The target is a DUF2141 domain-containing protein from Sphingomonadaceae: MIGARLLLAALLAAPAADPSGSIEIAVTGVRTAEGRVHVDICPEAHFLKEDCPWSGEAPARIGATVVVVRGVPPGRYAAQGFHDRNGNGKVDRNLIGIPTEGIGFSNDAKIRLGPPKFADAAFDHGPGDQRIAFRLRHMAG

The starting design is a helical minibinder of 79 residues: DEELERQALRFLDFLYGDNPVFRREKREFEAAAARGDEAGAEAFRRKMAHRLLAYFEENPDDLVEENRPLYRAYREYLQ

Co-folded model of the target and the binder:
């Protein structure tokens, strides 16, 4: 005697995770109000390069400047920031004579006889909004 | 010490590599060294020492254990 079972193919679609929250960065150590503060959010392969997939800018404010970077999916990243005194958004773009007031990295990663290491600057970003802070280094002369 | 000088140059290249004054000074150093101009090479070494000391005085949090031999050597060099 064969029992008929009603086959209910319930397609339980998990809601697509909305993967992207904002990262709000308090960049401290800003010494002049000229230009803009720029922050890149970089996966390891892009760290210290010009091709980081996410970035943000804000007008410079003495002391602390808040930069918001939107649309960052969950992952492991380093932040790299600079104060672009003329506001062109570029550090290494062959723009002769354009001063950069300072640079900084997430976790206040130390400069140890060369560029900071990704592991020293790395942080985890989840699906929600996040706040981080770091201080700019000052270049004398 | 040649190893300390290589470390200092790498450090300054990272920080000042896009600075046009530093780039010119470094090119002048390289030219002086290539022609055996010891006074010209020494002038650059003094400028390098001043930049390195000023950096750590402006950014004391970066004077970690790994960087102290470099800082001390160039501080003594200028004395």
């Amino acid at each position: 005697m064969i029992g008929a079972r009603l086959l209910l193919a319930a397609l339980l679609a998990a809601p697509a995770a909305d993967p992207s929250g904002s990262i709000e960065i308090a960049v401290t150590g800003v010494r002049t109000a000229e230009g803009r503060v720029h922050v890149d959010i970089c996966p390891e392969a892009h760290f210290l390069k010009e091709d980081c997939p996410w970035s943000g800018e804000a007008p410079a404010r003495i002391g602390a400047t808040v930069v918001v970077v939107r649309g960052v999916p969950p992952g492991r990243y380093a932040a790299q920031g600079f104060h672009d005194r003329n506001g062109n958004g570029k550090v290494d773009r062959n723009l002769i004579g354009i001063p950069t007031e300072g640079i900084g990295f997430s976790n206040d990663a130390k400069i140890r006889l060369g560029p900071p290491k990704f592991a020293d600057a790395a942080f985890d970003h989840g699906p929600g909004d996040q706040r981080i802070a770091f201080r700019l280094r000052h270049m004398a002369g | 010490d040649e190893e300390l000088e290589r470390q200092a140059l790498r450090f300054l290249d990272f920080l000042y590599g896009d600075n046009p004054v530093f780039r010119r000074e470094k090119r002048e150093f390289e030219a002086a060294a290539a022609r055996g101009d010891e006074a010209g090479a020494e002038a650059f070494r003094r400028k390098m020492a001043h930049r390195l000391l000023a950096y750590f005085e402006e950014n004391p949090d970066d004077l970690v254990e790994e960087n102290r031999p470099l800082y001390r050597a160039y501080r003594e060099y200028l004395q």

The site consists mostly of loops. Target residues I103, F105, I111, L113, P115, P116 and M139 offer nonpolar surface, while its R31, K110, R112, R135 and R137 carry positive charge. The binder meets them with helices 1, 3 and 4 and the loop joining the latter two. Any residue numbered above 79 belongs to the target.

Every structure and every effect on binding here comes from a model's prediction of the interface, not from measurement. Each mutant is made from, and compared with, the working design, meaning the best one so far.

What happens with L15F+D62E? Binder L15, in helix 1, only grazes target I103, I111 and M139, while loop residue D62 forms a salt bridge with R137. The modelled interface deteriorates sharply, and the binder has no reliable placement. Either larger side chain might fit poorly, but their effects cannot be separated.

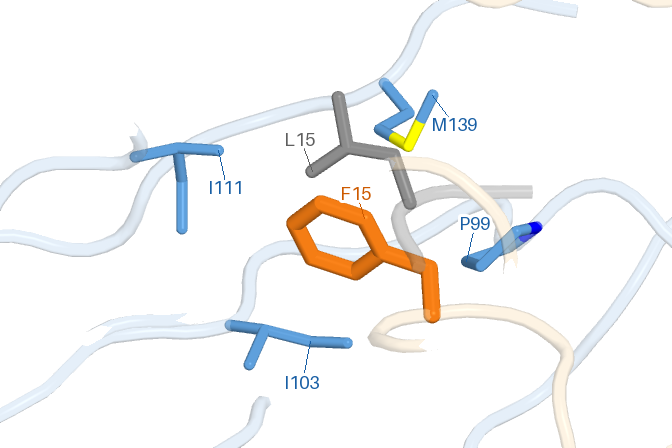
L15F near target P99, I103, I111 and M139, with the old side chain gray, the new one orange and target residues blue. In every panel, a dashed line is a polar contact in that particular model; the text follows the consensus of the predictions, so the two can differ.

How does helix 4 respond to E66D+N67L? Binder E66 rests against target R112 and L113, and N67 hydrogen-bonds to the backbone of I111 and L113. The pair is predicted to be very harmful, leaving no dependable binding mode. Leucine's side chain cannot make those hydrogen bonds, a plausible cause, although the shorter aspartate may also contribute.

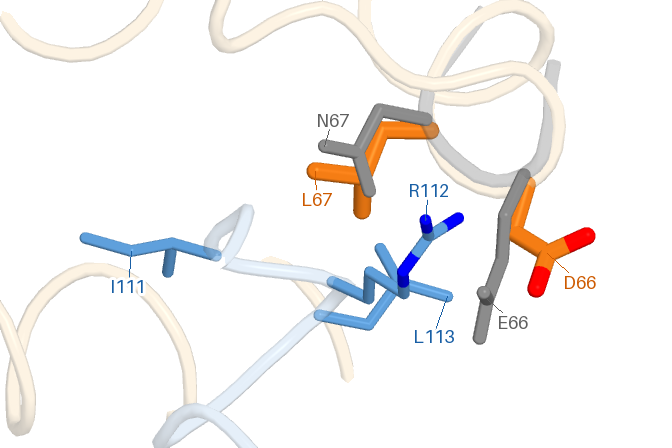
E66D+N67L, overlaid on the working design's pose, beside target I111, R112 and L113.

What about F14L+L70E? Binder F14 nestles among target I103, F105, I111, P115 and P116, and L70, in helix 4, leans on L113. This mutant scores far below the working design, and its position is uncertain. Leucine probably fills the nonpolar patch less fully than the ring, while glutamate would put a charge against L113.

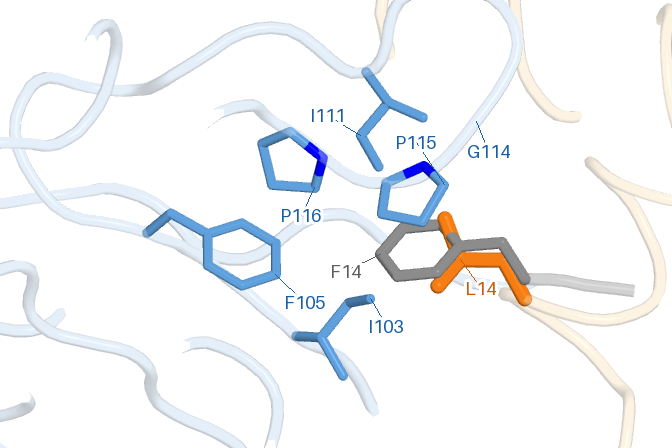
F14L, superposed on the earlier pose, among target I103, F105, I111, G114, P115 and P116.

What would you expect from Q7M+Y55F? Binder Q7, in helix 1, skims target L113, and Y55, in helix 3, lies against R137 and M139. The mutations are predicted to be harmless but bring no advantage, so they are not kept. M7 now rests on L113, F55 retains R137 but loses M139, and binder D62 gains a hydrogen bond to the I111 backbone. The tyrosine hydroxyl appears dispensable here.

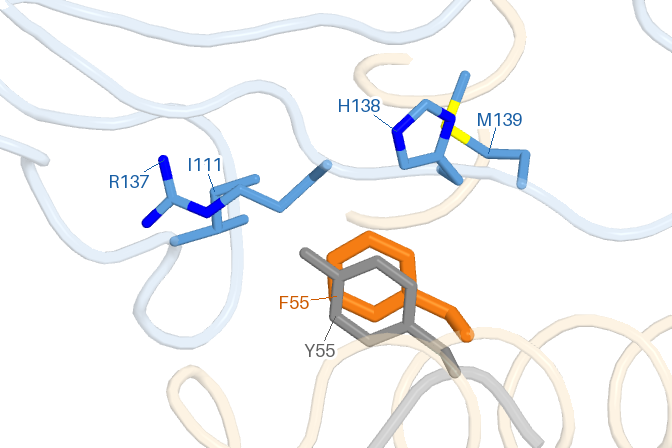
Y55F beside target I111, R137, H138 and M139.

Where does N67Q+P69R lead? It lengthens the binder amide that bonds to the backbone of target I111 and L113, and replaces a helix 4 proline with no lasting target contact. The result is computed to be unfavorable, with no well-defined complex. Backbone hydrogen bonds demand precise geometry, so an extra carbon may misplace the amide, though losing proline could also alter the helix.

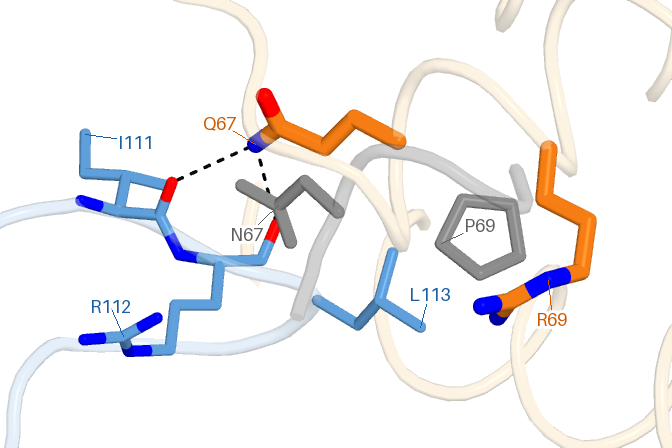
N67Q+P69R with target I111, R112 and L113.

How does D18I+P20Y+A54V+D62E fare? Binder D18, P20 and A54 lightly brush target D92, G97 and A140, respectively, whereas D62 pairs with R137. The combination is expected to reduce affinity, and its contacts cannot be assigned reliably. Suspicion falls on D62E, which alters the only substantial contact, but the other mutations cloud the issue.

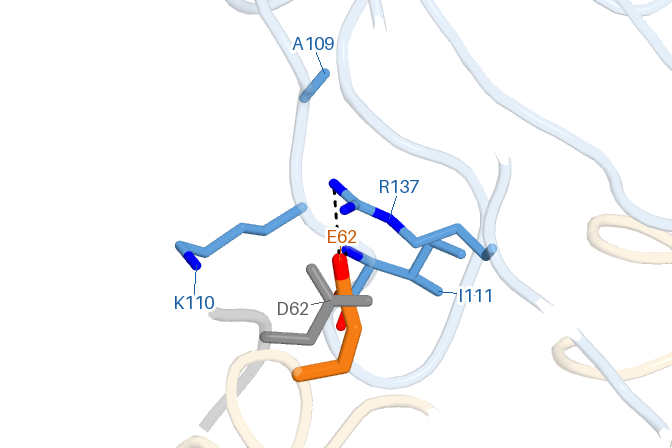
D62E, from the quadruple mutant, near target A109, K110, I111 and R137.

And D62E+L78I, where the same change to the partner of target R137 accompanies one at a helix 4 position outside the interface? It scores below the working design and finds no settled orientation. Every mutant carrying D62E has now lost ground, suggesting that this loop needs aspartate's short reach as well as its charge, although the mutation is never tested alone.

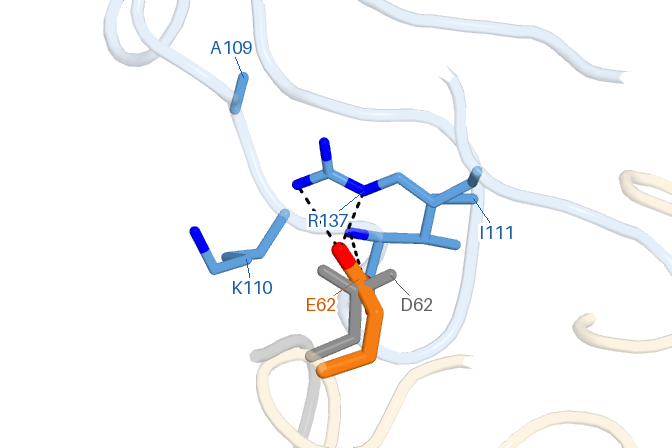
D62E, from D62E+L78I, near target A109, K110, I111 and R137.

What follows from N19L+D61S+V64W+E66I? Binder N19 and D61 scarcely reach target G141 and K110, but V64 sits against K110 and R112, and E66 against R112 and L113. The set is computed to be strongly unfavorable, with no trustworthy docking. Tryptophan may crowd the target loop, and removing two acids probably suits this basic surface poorly.

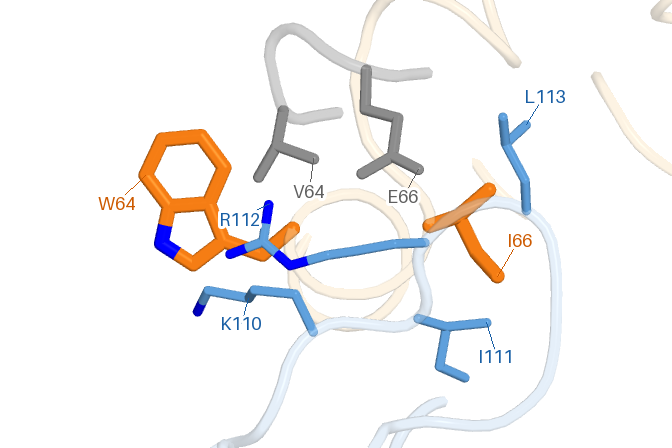
V64W+E66I, placed on the earlier pose, with target K110, I111, R112 and L113.

What does R10Y+Y16L do to helix 1? Binder R10 hydrogen-bonds to the backbone of target L113, while Y16 touches M139 and bonds to the A140 backbone. The modelled interface holds roughly level, and the working design stays. Y10 lies along L113, G114 and P115, L16 has no steady partner, and binder D62 picks up the I111 backbone. Gains may be offsetting losses.

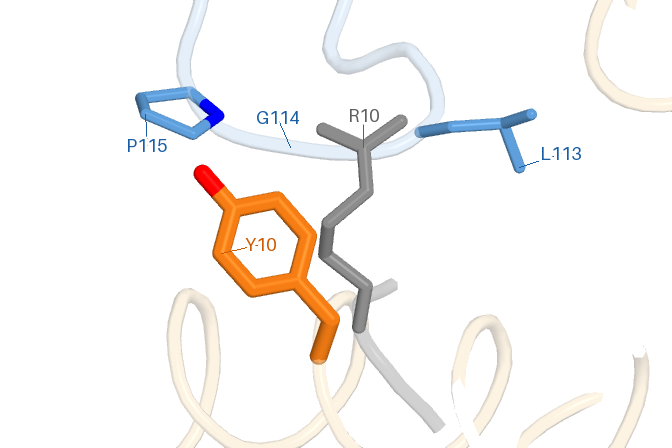
R10Y alongside target L113, G114 and P115.

How would you judge F14W+Y55G+N59Q+E66M? Binder F14 occupies the nonpolar patch, Y55 and N59 both contact target R137, N59 also bonds to the H138 backbone, and E66 meets R112 and L113. The mutant is expected to reduce affinity greatly, and no clear arrangement emerges. Tryptophan may be too large and glycine removes a packing surface, but no single mutation can be blamed.

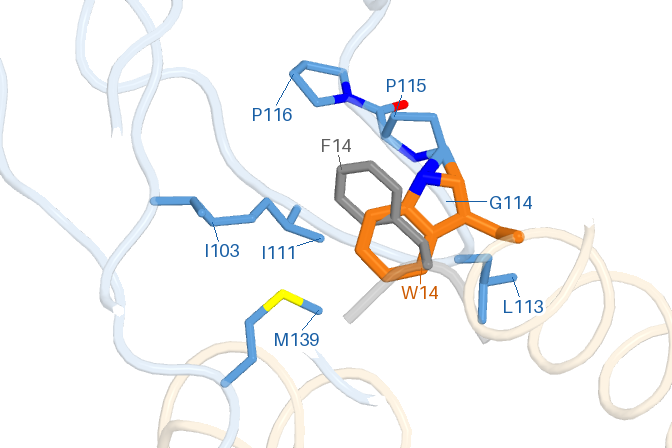
F14W among target I103, I111, L113, P115, P116 and M139.

What comes of E58T+D61E? Binder E58, in helix 3, forms a salt bridge with target R31, and loop residue D61 just brushes K110. This mutant scores about the same as the working design and is set aside. E61 bridges to R135 and R137, T58 trades target R31 for H138 and A140, and binder D62 engages I111. The lost salt bridge may cancel the benefit of the new ones.

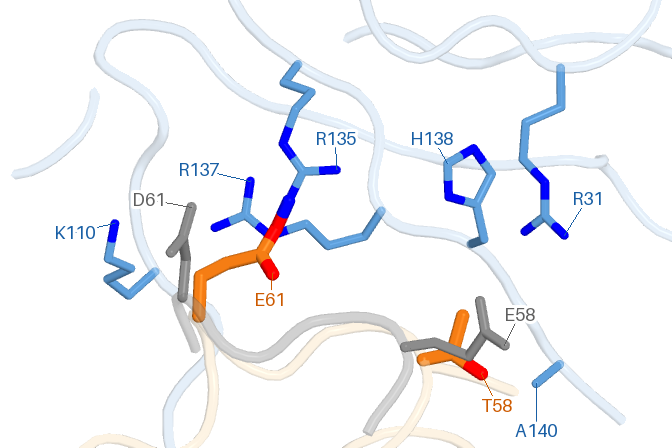
E58T+D61E with target R31, K110, R135, R137, H138 and A140.

What if the pair is G17K+D61E? Binder G17 is a loop residue with no regular target contact, and D61 again starts from its faint touch on K110. The modelled interface improves, and this becomes the working design. K17 finds no partner, but E61 forms salt bridges with R135 and R137, and D62 bonds to the I111 backbone. Glutamate's longer reach is the likely reason, now with binder E58 retained.

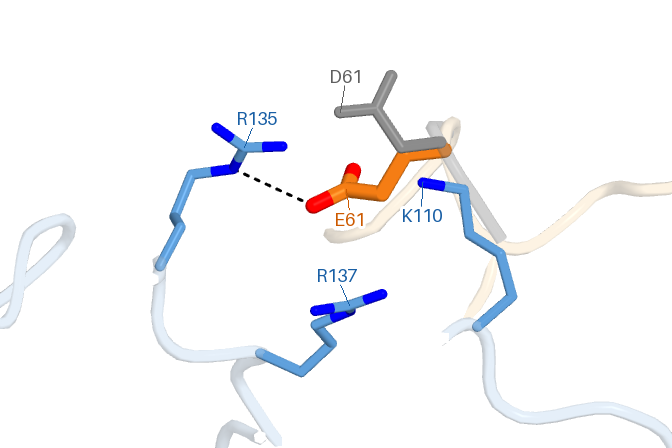
D61E beside target K110, R135 and R137.

What does K17G+D18N tell us? Binder K17 has no steady contact, and D18 now grazes target V91, I98 and T100. The change is computed to be neutral and is not adopted. Neither new residue engages the target, and binder Y55 slips off R137. Since lysine can go without evident cost, D61E probably accounts for the preceding gain.

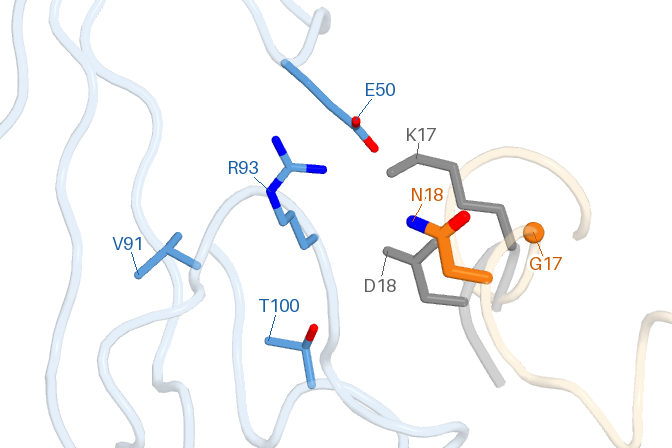
K17G+D18N with target E50, V91, R93 and T100.

How about L15V+N59F? In the working design, L15 rests on target M139, while N59 contacts R137 and bonds to the H138 backbone. The mutant scores far below it and cannot be placed with confidence. Phenylalanine cannot replace the amide's hydrogen bond, and valine may fall short of M139, so either could matter.

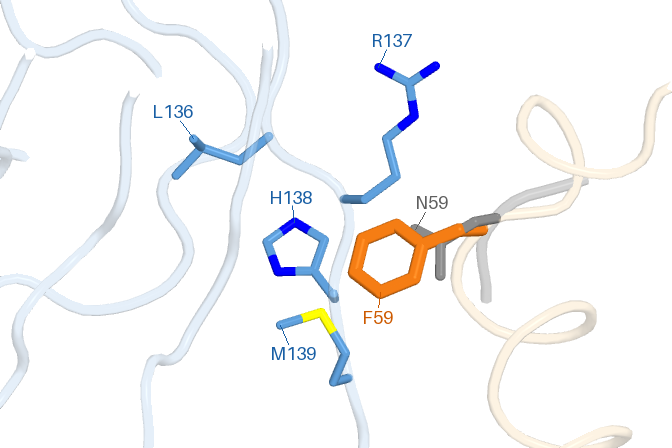
N59F, overlaid on the earlier pose, near target L136, R137, H138 and M139.

Which way does E61F+N67D go? Binder E61 pairs with target R135 and R137, and N67 bonds to the I111 and L113 backbone. The modelled interface deteriorates badly, leaving the new contacts unknown. A ring cannot form salt bridges, and aspartate cannot donate a hydrogen bond as asparagine does, so both sites may suffer.

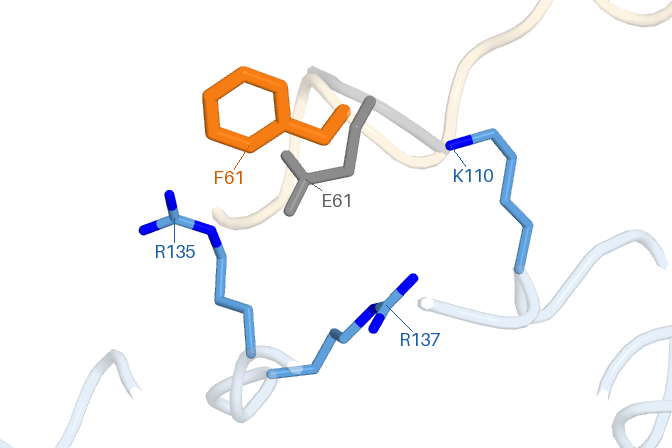
E61F beside target K110, R135 and R137.

What is your call on L15A+E61R, which trims the binder leucine touching target M139 and reverses the charge facing R135 and R137? It is predicted to be severely harmful, with no convincing bound arrangement. Repulsion among arginines is a natural explanation, although lost packing at position 15 may add to it.

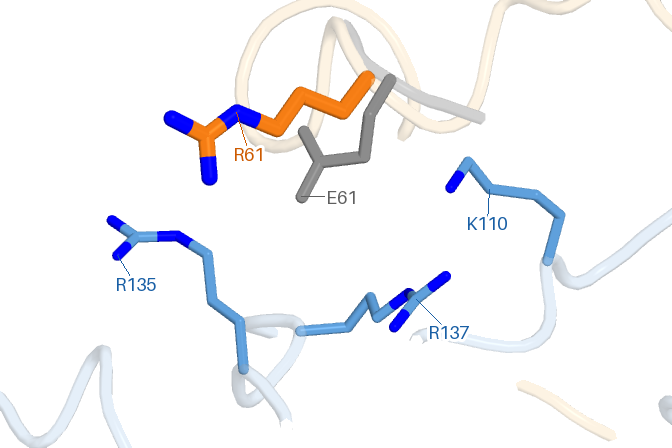
E61R beside target K110, R135 and R137.

Where does R10K+F14I+R51H+E61K land? Binder R10 and R51 bond to the backbone of target L113 and G141, respectively, F14 fills the nonpolar patch, and E61 holds R135 and R137. The set is computed to be highly unfavorable, and the binding mode is unresolved. Reversing the charge at 61 and losing the ring at 14 both echo earlier setbacks, making them the leading suspects.

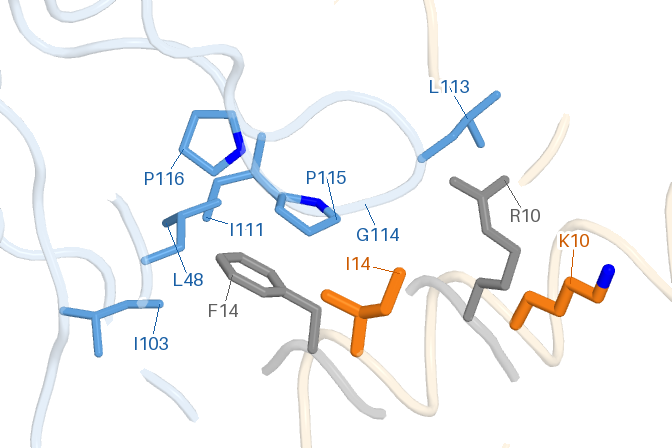
R10K+F14I, set on the earlier pose, with target L48, I103, I111, L113, P115 and P116.

What do you make of F11H+D13S in helix 1? Binder F11 lies against target I111 and L113, while D13 has no consistent partner. The pair is expected to enhance affinity greatly and joins the working design. H11 keeps both contacts and adds a hydrogen bond to the G114 backbone. Binder E61 and D62 gain contacts with K110, and V64 with R112, although E66 stops packing against R112 and N67 loses its bonds to I111 and L113. Histidine plausibly suits a spot where nonpolar side chains border exposed backbone, but a contribution from D13S cannot be excluded.

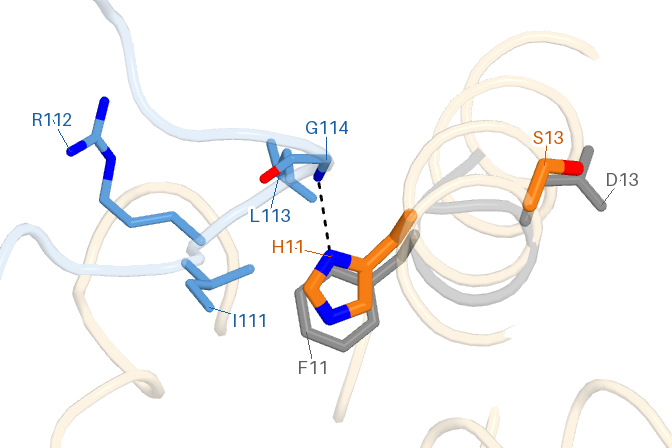
F11H+D13S with target I111, R112, L113 and G114.

How does R10E+D18G+A43V+F56R turn out? Binder R10 bonds to the backbone of target L113, and D18 skims R93 and I98. In helix 3, A43 has no steady contact and F56 hardly reaches I111 and R112. The combination is predicted to be helpful and is carried forward. E10 only grazes G114, G18 brushes G97, I98 and P99, and V43 and R56 have no lasting partners. Binder E66 exchanges a salt bridge with R112 for packing against it. These contacts do not explain the gain.

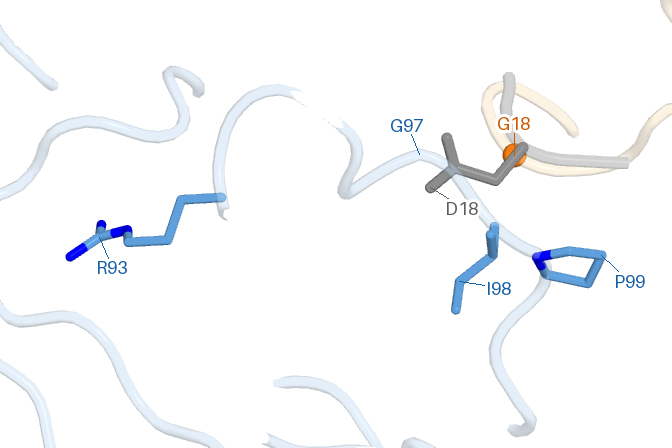
D18G near target R93, G97, I98 and P99.

The best design overall therefore carries R10E+F11H+D13S+G17K+D18G+A43V+F56R+D61E. It scores far above the start, with a confidently predicted interface, and its sequence is: DEELERQALEHLSFLYKGNPVFRREKREFEAAAARGDEAGAEVFRRKMAHRLLAYREENPEDLVEENRPLYRAYREYLQ

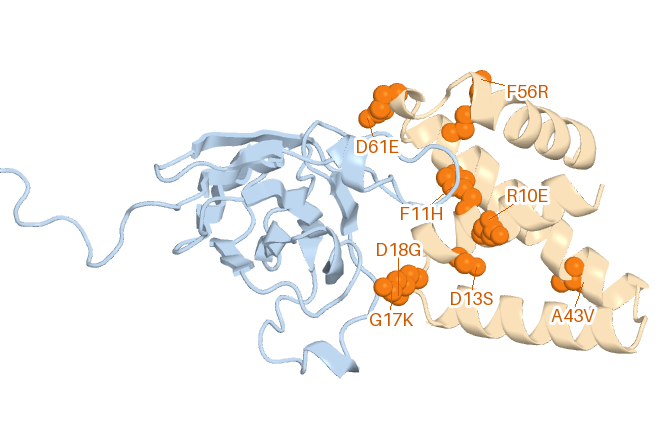
The final complex, with the target pale blue, the binder pale orange and side chains that differ from the start as orange spheres.

So what does this target want from a binder? On helix 1, the predictions favor phenylalanine at 14 for the patch formed by target I103, F105, I111, P115 and P116, and leucine at 15 against I111 and M139. At 11 they favor histidine, a ring that can both pack and hydrogen-bond to the G114 backbone.

Facing the basic residues, they favor acids of particular lengths: glutamate at 61 for target R135 and R137, aspartate at 62 for R137, and probably glutamate at 58 for target R31. Asparagines at 59 and 67 supply short amides for the target's exposed backbone, with binder Y55, V64 and E66 packing nearby.

Binder positions 7, 10 and 16 to 18 look more forgiving. The changes to avoid are a positive or aromatic residue at 61, a longer acid at 62, resized side chains at 14 or 15, and replacement of either asparagine. Because the mutations always come in groups, each of these preferences remains an inference from the predictions.